A glutamate on a helix of the target, a CoA-binding domain-containing protein from Fungi incertae sedis, offers its charged side chain beside a patch of hydrophobic residues. The binder facing it is a nanobody.

Target sequence: MASQTALLIREFFSSAEQKFAVVGASADRKKFGNLVLRWYQANGYPAVIAVNPKETTIESLPSVANLSSLPGKPSDYHVSIITPPTITQSVLEEAHKNGIRRVWLQPGAESPAALEYANSNGIKIIAGGPCVLENGIPSAQL

Starting nanobody: QVQLQESGGGLVQAGGSLRLSCAASGSTDGINLMGWYRQAPGKQREFVAISGKTRKMYAGSVKGRFTISRDNAKNTVYLQMNSLEPEDTAVYYCNVAKGLEMYWGQGTQVTVSA

In silico complex, binder last:
Amino acid sequence: MASQTALLIREFFSSAEQKFAVVGASADRKKFGNLVLRWYQANGYPAVIAVNPKETTIESLPSVANLSSLPGKPSDYHVSIITPPTITQSVLEEAHKNGIRRVWLQPGAESPAALEYANSNGIKIIAGGPCVLENGIPSAQL
Amino acid sequence: QVQLQESGGGLVQAGGSLRLSCAASGSTDGINLMGWYRQAPGKQREFVAISGKTRKMYAGSVKGRFTISRDNAKNTVYLQMNSLEPEDTAVYYCNVAKGLEMYWGQGTQVTVSA
């Protein structure tokens, strides 16, 4: 792991009180988006918000339709993104509009255009291999 | 396309042991997680154990009794299940994650009798 990637991961989990959202969260326990959401719950981030327009709750957590609908100030959130590469660009555009500055693209969600967009717009992005399940920091370890 | 073949299930008395195996074949490049889930009748499928490159993760109900391991040369994941209890009775599913996609085996029945 590059030292810059380790720093980005550490900053993504800045404190136990950091707010998180999961774009591509799923109510289907056979989907990766459900596993990522449950990782936050199980590792000391119980206030994580699902982002899924088809659901009002997922795993007993609130689900909102989009990033602009996040409770409080959307800009306070760090966001895990589990969307097909063709969708990820529009998610990053929405994140930028809402002042979201830190995102984590799960492996398989990346595209060159999304990476270029994040770089050009000052979004700190974790991508290119790191997975929150493997590399995420449980709040007890902060 | 990843195909998964589970084996090793069966009937065992409480306190016994079983070892599950799951071999992945097909387009196996890019598999990042291999693991086991289980589903008891009338319940949702639930996480049991996952092995990444360096991290192993266990559900609290199996920690200390179950051990996950991998043989990367064979693309095979194992679940050693010790001190089995009737509450461990379920269909056990092998799972792999490759990018955003999760692939599942057909399931193998584990039945633990009192």
């Amino acid at each position: 792991m590059a030292s810059q990637t380790a720093l980005l991961i550490r900053e993504f989990f800045s404190s136990a009180e950091q707010k998180f959202a999961v774009v591509g969260a799923s109510a289907d326990r056979k989907k990766f988006g459900n596993l990522v959401l449950r990782w936050y719950q199980a590792n000391g981030y119980p206030a994580v918000i699902a982002v899924n327009p088809k659901e009002t709750t997922i795993e007993s957590l609130p689900s909102v339709a989009n990033l602009s609908s996040l409770p409080g100030k959307p800009s306070d959130y760090h966001v895990s993104i589990i969307t097909p590469p063709t969708i990820t660009q529009s998610v990053l555009e929405e994140a930028h509009k809402n002042g979201i500055r830190r995102v984590w693209l799960q492996p398989g969600a990346e595209s060159p255009a999304a990476l270029e967009y994040a770089n050009s717009n000052g979004i700190k992005i974790i991508a290119g291999g790191p997975c929150v399940l493997e590399n995420g920091i449980p709040s007890a370890q902060l | 396309q990843v195909q998964l073949q589970e084996s090793g299930g069966g009937l065992v008395q409480a306190g016994g042991s079983l070892r599950l195996s799951c071999a992945a074949s097909g387009s196996t490049d890019g598999i990042n997680l291999m693991g086991w889930y289980r589903q008891a009748p009338g319940k949702q499928r639930e996480f049991v154990a996952i092995s990444g490159k360096t991290r192993k993760m266990y559900a609290g109900s199996v920690k200390g009794r179950f051990t996950i391991s991998r043989d990367n040369a064979k693309n095979t994941v194992y679940l050693q299940m010790n001190s089995l209890e009737p509450e461990d009775t379920a269909v056990y599913y092998c799972n792999v994650a490759k990018g955003l996609e999760m692939y599942w085996g057909q399931g193998t029945q584990v039945t633990v009798s009192a």

All structures and outcomes here come from computation, and none from experiment. Numbering is sequential along each chain and follows no antibody scheme.

At the start, the binder's CDR2 hydrogen-bonds to that glutamate, E134. CDR1 and CDR3 lie against target F32, and the framework reaches target R29 and K30. Each mutant is made from, and compared with, the best design so far, called the parent.

## Mutant 1: positions 55 and 97

R to K at position 55, with A to G at position 97, scores far below the parent. In CDR2, R55 hydrogen-bonds to the backbone of target L133, E134 and G136, while A97 in CDR3 touches target F32. Lysine lacks arginine's spread of donors and glycine has no side chain, so either edit could explain why the mutant cannot be placed reliably.

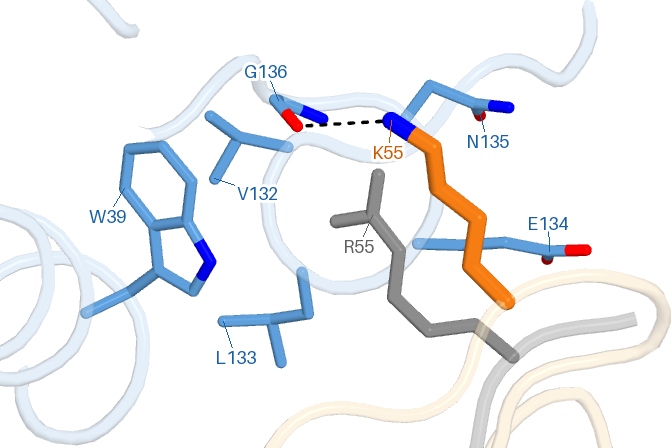
R to K at position 55 near target L133, E134 and G136, with the old side chain gray, the new one orange and target residues blue. Each close-up shows one of several predicted models, with close polar atoms joined by dashes; the text goes by what most predictions agree on, which may be fewer bonds.

## Mutant 2: position 102

With M to L at position 102, the nanobody is much less likely to bind, by the model. This CDR3 residue keeps its contacts with target K31 and F32 and adds L35, which binder Y37 also reaches. However, binder L33 leaves F32, binder I50 leaves L35, and binder R55 loses its bond to the L133 backbone. In this parent, the branched side chain may unsettle its neighbours.

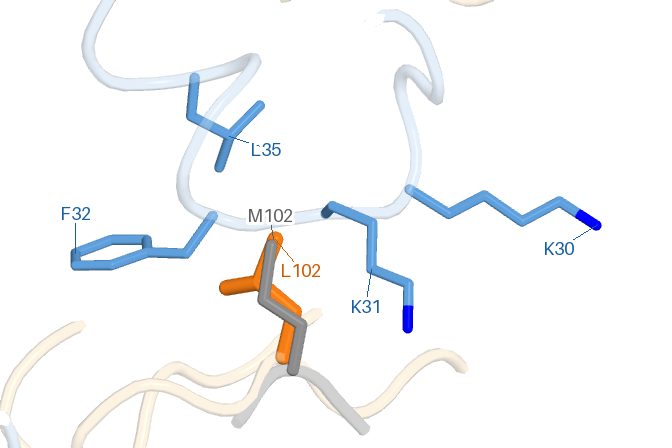
M to L at position 102, beside target K31, F32 and L35.

## Mutant 3: position 57

M to Y at position 57 scores above the parent and is carried forward. The CDR2 methionine rests only on target L133. Tyrosine keeps that contact, lies against target W39, and hydrogen-bonds to both W39 and the L133 backbone. A ring tipped with a hydroxyl seems to suit this partly polar surface, although the backbone of binder R55 gives up a bond to target E134.

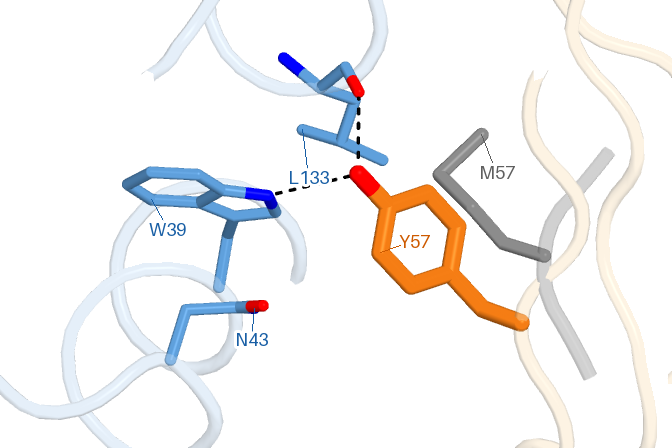
M to Y at position 57, with target W39, N43 and L133.

## Mutant 4: position 32

N to L at position 32 makes binding more likely, by the model, and this mutant becomes the parent. The CDR1 asparagine only grazes target P107 and C131, whereas leucine settles against P107. A nonpolar side chain is probably the better partner for proline's hydrocarbon ring.

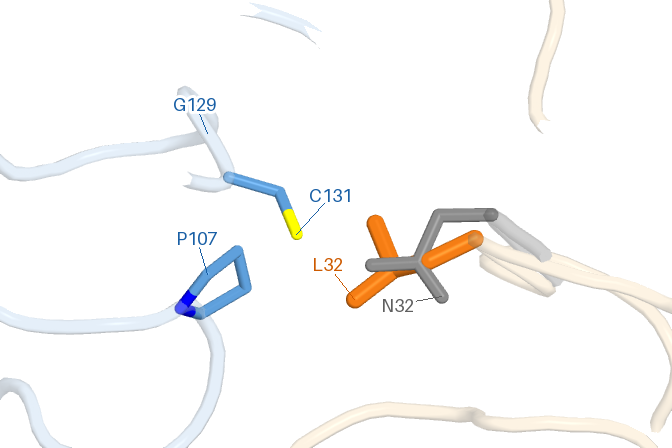
N to L at position 32, near target P107 and C131.

## Mutant 5: position 52

G to K at position 52 scores far below the parent. The CDR2 glycine just brushes target E134, and with lysine no dependable complex emerges. Despite the nearby negative charge, the loop may lack room for a long side chain or need glycine's backbone freedom.

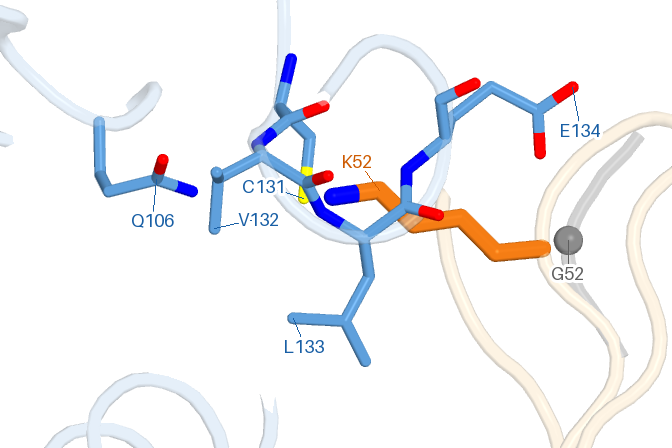
G to K at position 52, overlaid on the parent's pose near target L133 and E134.

## Mutant 6: position 33

After L to R at position 33, the model finds binding much less likely. In the parent, this CDR1 leucine sits against target L133. The mutant has no trustworthy position on the target, plausibly because it would bury a charge in a hydrophobic contact.

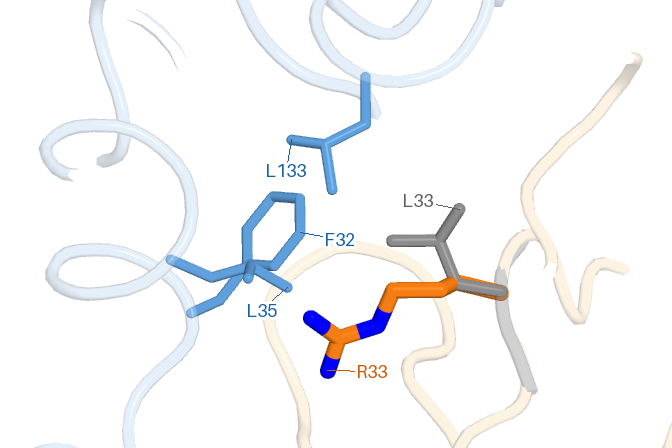
L to R at position 33, overlaid on the parent's pose beside target F32, L35 and L133.

## Mutant 7: positions 55 and 99

Together, R to T at position 55 and G to S at position 99 score far below the parent. Binder R55 bonds to the target backbone and leans on E134 and N135; G99 in CDR3 skims target F32, P107 and G108. The mutant's placement is uncertain. Threonine may be too short, serine may crowd the loop, or both.

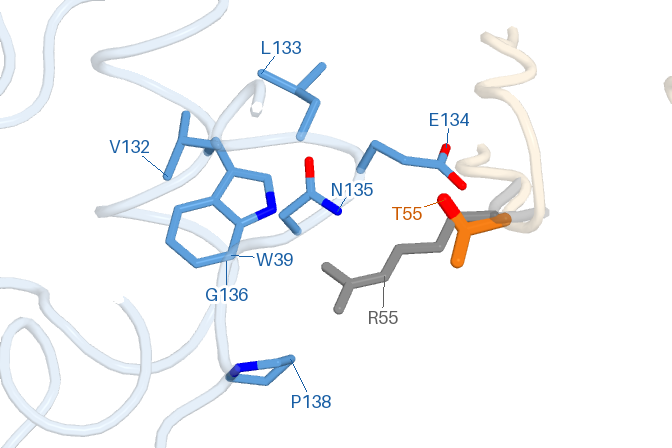
R to T at position 55, overlaid on the parent's pose near target E134 and N135.

## Mutant 8: position 55

R to F at position 55 leaves the nanobody much less likely to bind, by the model, with no convincing arrangement on the target. Here the loss belongs to position 55 alone. Phenylalanine supplies bulk, but its ring cannot replace arginine's hydrogen bonds to the backbone of target L133, E134 and G136.

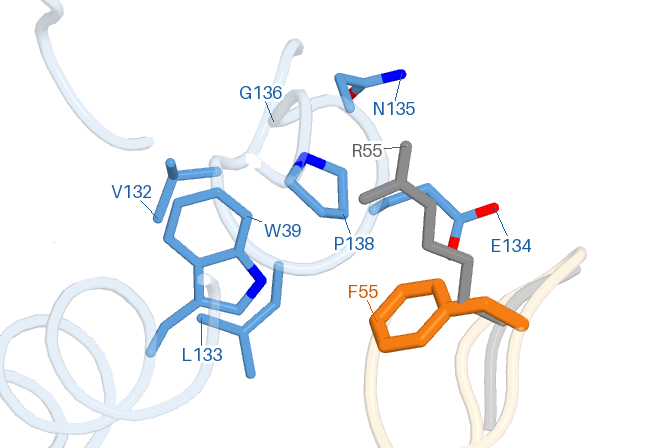
R to F at position 55, overlaid on the parent's pose near target L133, E134 and G136.

## Mutant 9: positions 55 and 99

The mutant with R to E at position 55 and G to I at position 99 scores far below the parent. Glutamate would bring negative charge to target E134 and nearby backbone oxygens, while isoleucine adds bulk where glycine lightly meets target F32, P107 and G108. No reliable complex is predicted, and the effects cannot be separated.

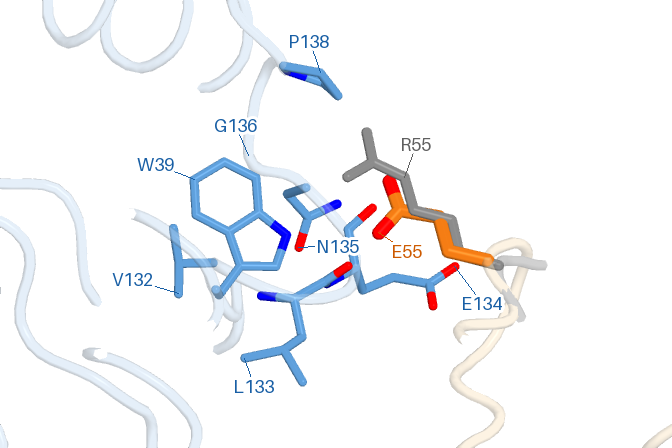
R to E at position 55, overlaid on the parent's pose beside target E134 and G136.

## Mutant 10: position 55

R to Q at position 55 scores far below the parent and gives no settled binding geometry. Glutamine can donate hydrogen bonds, but it is shorter than arginine and uncharged. Polarity alone appears insufficient to hold the target backbone from L133 to G136.

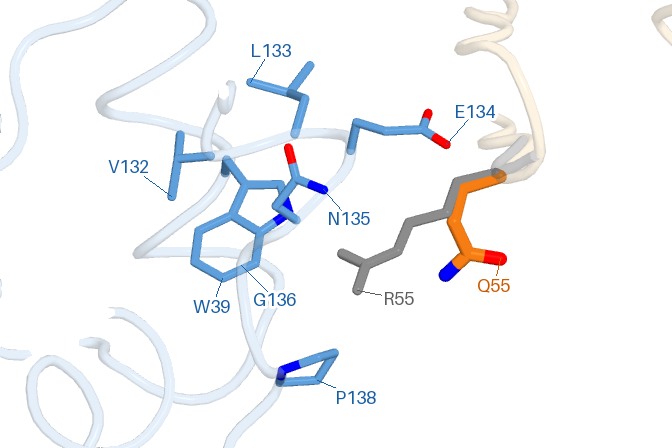
R to Q at position 55, overlaid on the parent's pose along target L133 to G136.

## Mutant 11: positions 32 and 102

Pairing L to R at position 32 with M to Y at position 102 makes binding much less likely, by the model. The parent's L32 covers target P107, and its M102 lies on target K31 and F32; the mutant's contacts cannot be assigned with confidence. Either a charge beside the proline or a rigid ring replacing flexible methionine could be responsible.

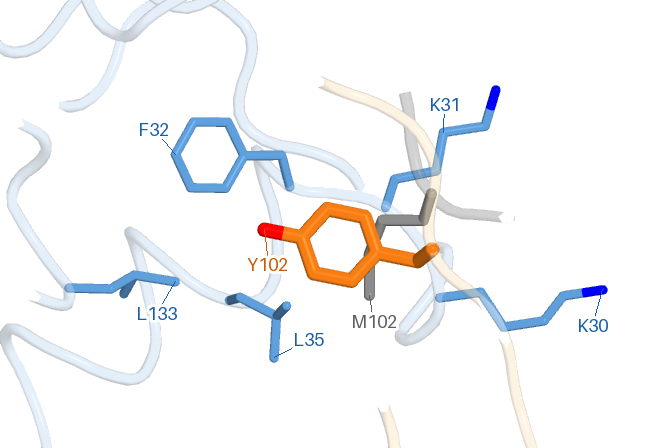
M to Y at position 102, with target K31, F32 and L35.

## Mutant 12: positions 50 and 97

I to Y at position 50, with A to Q at position 97, scores far below the parent. Both keep their partners: CDR2 position 50 touches target L35, and position 97 touches target F32. Binder L32 shifts from target P107 to C131, and binder R45 gains a backbone hydrogen bond to target R29. These modest changes do not explain so large a drop.

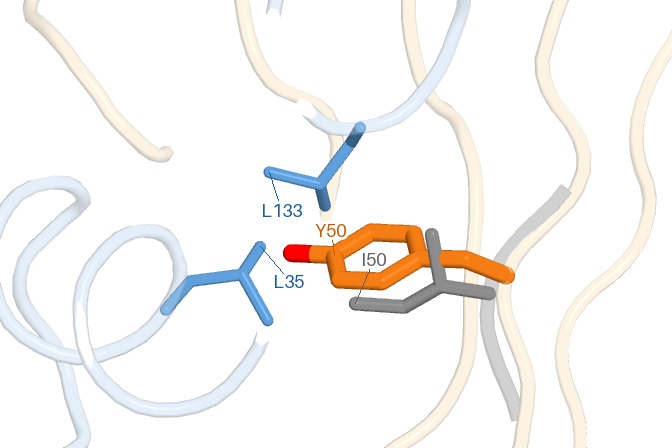
I to Y at position 50, beside target L35 and L133.

## Mutant 13: position 53

K to R at position 53 scores about level with the parent, and lysine stays. Both residues hydrogen-bond to target E134 through the CDR2 backbone, which may be why exchanging the basic side chain matters little.

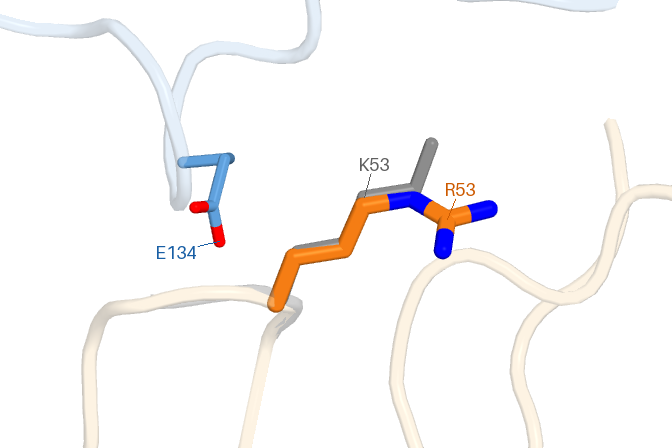
K to R at position 53, next to target E134.

## Mutant 14: positions 100 and 102

With L to I at position 100 and M to L at position 102, the nanobody is more likely to bind, by the model, and both CDR3 edits are kept. Position 100 trades target T83 for P84 while retaining I82, G108 and A109; position 102 stays on target K31 and F32. Binder L32 now also reaches target F32, and the backbone of binder R45 bonds to target R29.

The same edit at position 102 fares badly in mutant 2. Its effect therefore seems to depend on context, perhaps I100 or the intervening edits at positions 32 and 57, and neither new edit can take sole credit.

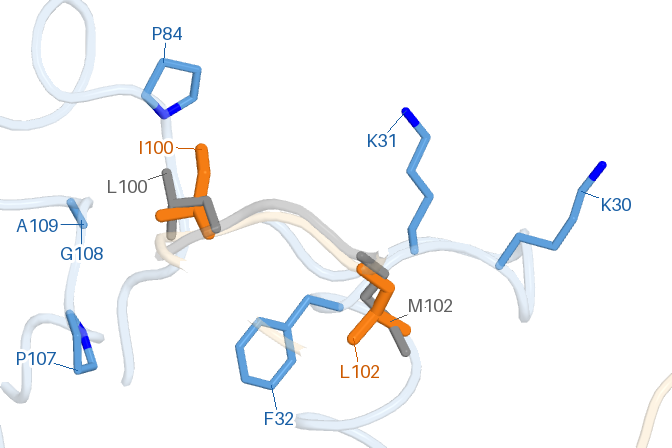
L to I at position 100 and M to L at position 102, with target K31, F32, P84, G108 and A109.

## Mutant 15: position 32

L to I at position 32 scores below the parent. Isoleucine keeps target P107 and picks up C131 but loses F32. Since the side chains are equal in size and both nonpolar, the position of the branch probably matters, with leucine better shaped to span F32 and P107.

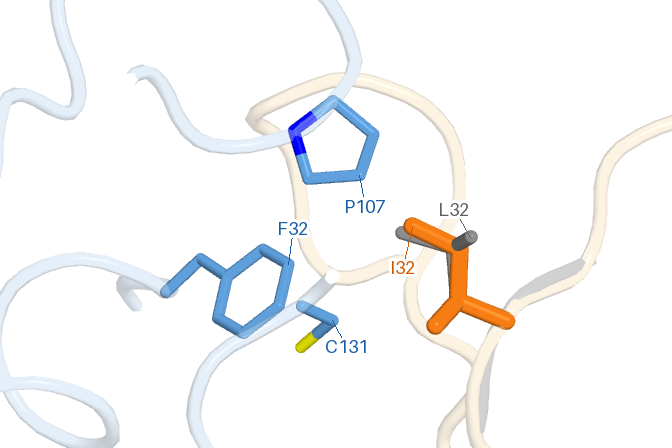
L to I at position 32, among target F32, P107 and C131.

## Mutant 16: position 55

R to Y at position 55 scores far below the parent, and no credible complex results. Tyrosine's lone hydroxyl on a stiff ring presumably cannot reproduce arginine's bonds to the backbone of target L133, E134 and G136.

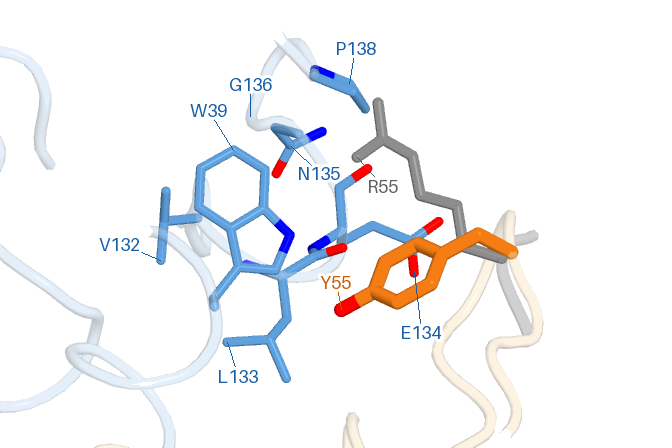
R to Y at position 55, overlaid on the parent's pose near target L133, E134 and G136.

## What the predictions favor

The best design is mutant 14, which scores far above the start and has a confidently predicted interface. It carries N to L at position 32, M to Y at position 57, L to I at position 100 and M to L at position 102.

Final nanobody: QVQLQESGGGLVQAGGSLRLSCAASGSTDGILLMGWYRQAPGKQREFVAISGKTRKYYAGSVKGRFTISRDNAKNTVYLQMNSLEPEDTAVYYCNVAKGIELYWGQGTQVTVSA

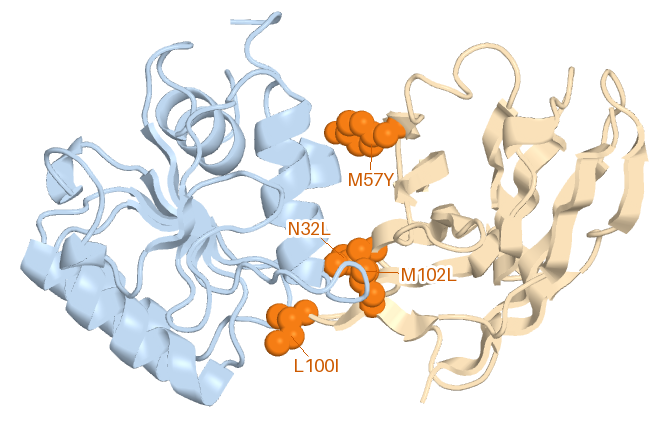
The final complex, with the target pale blue, the binder pale orange and side chains that differ from the start as orange spheres.

The predictions favor a polar anchor in CDR2: arginine at position 55 for the backbone of target L133, E134 and G136, supported by bonds from binder K53 and T54 to E134. Tyrosine at position 57 adds both packing and hydrogen bonding at target W39 and L133.

Elsewhere they favor closely fitted aliphatic side chains. Binder L32, L33, A97 and L102 surround target F32, binder I50 meets target L35, and binder I100 sits by target I82 and P84, with L102 favored only in the later design that includes I100. They disfavor every tested replacement of binder R55, along with lysine for G52, arginine for L33 and even the small step from leucine to isoleucine at position 32.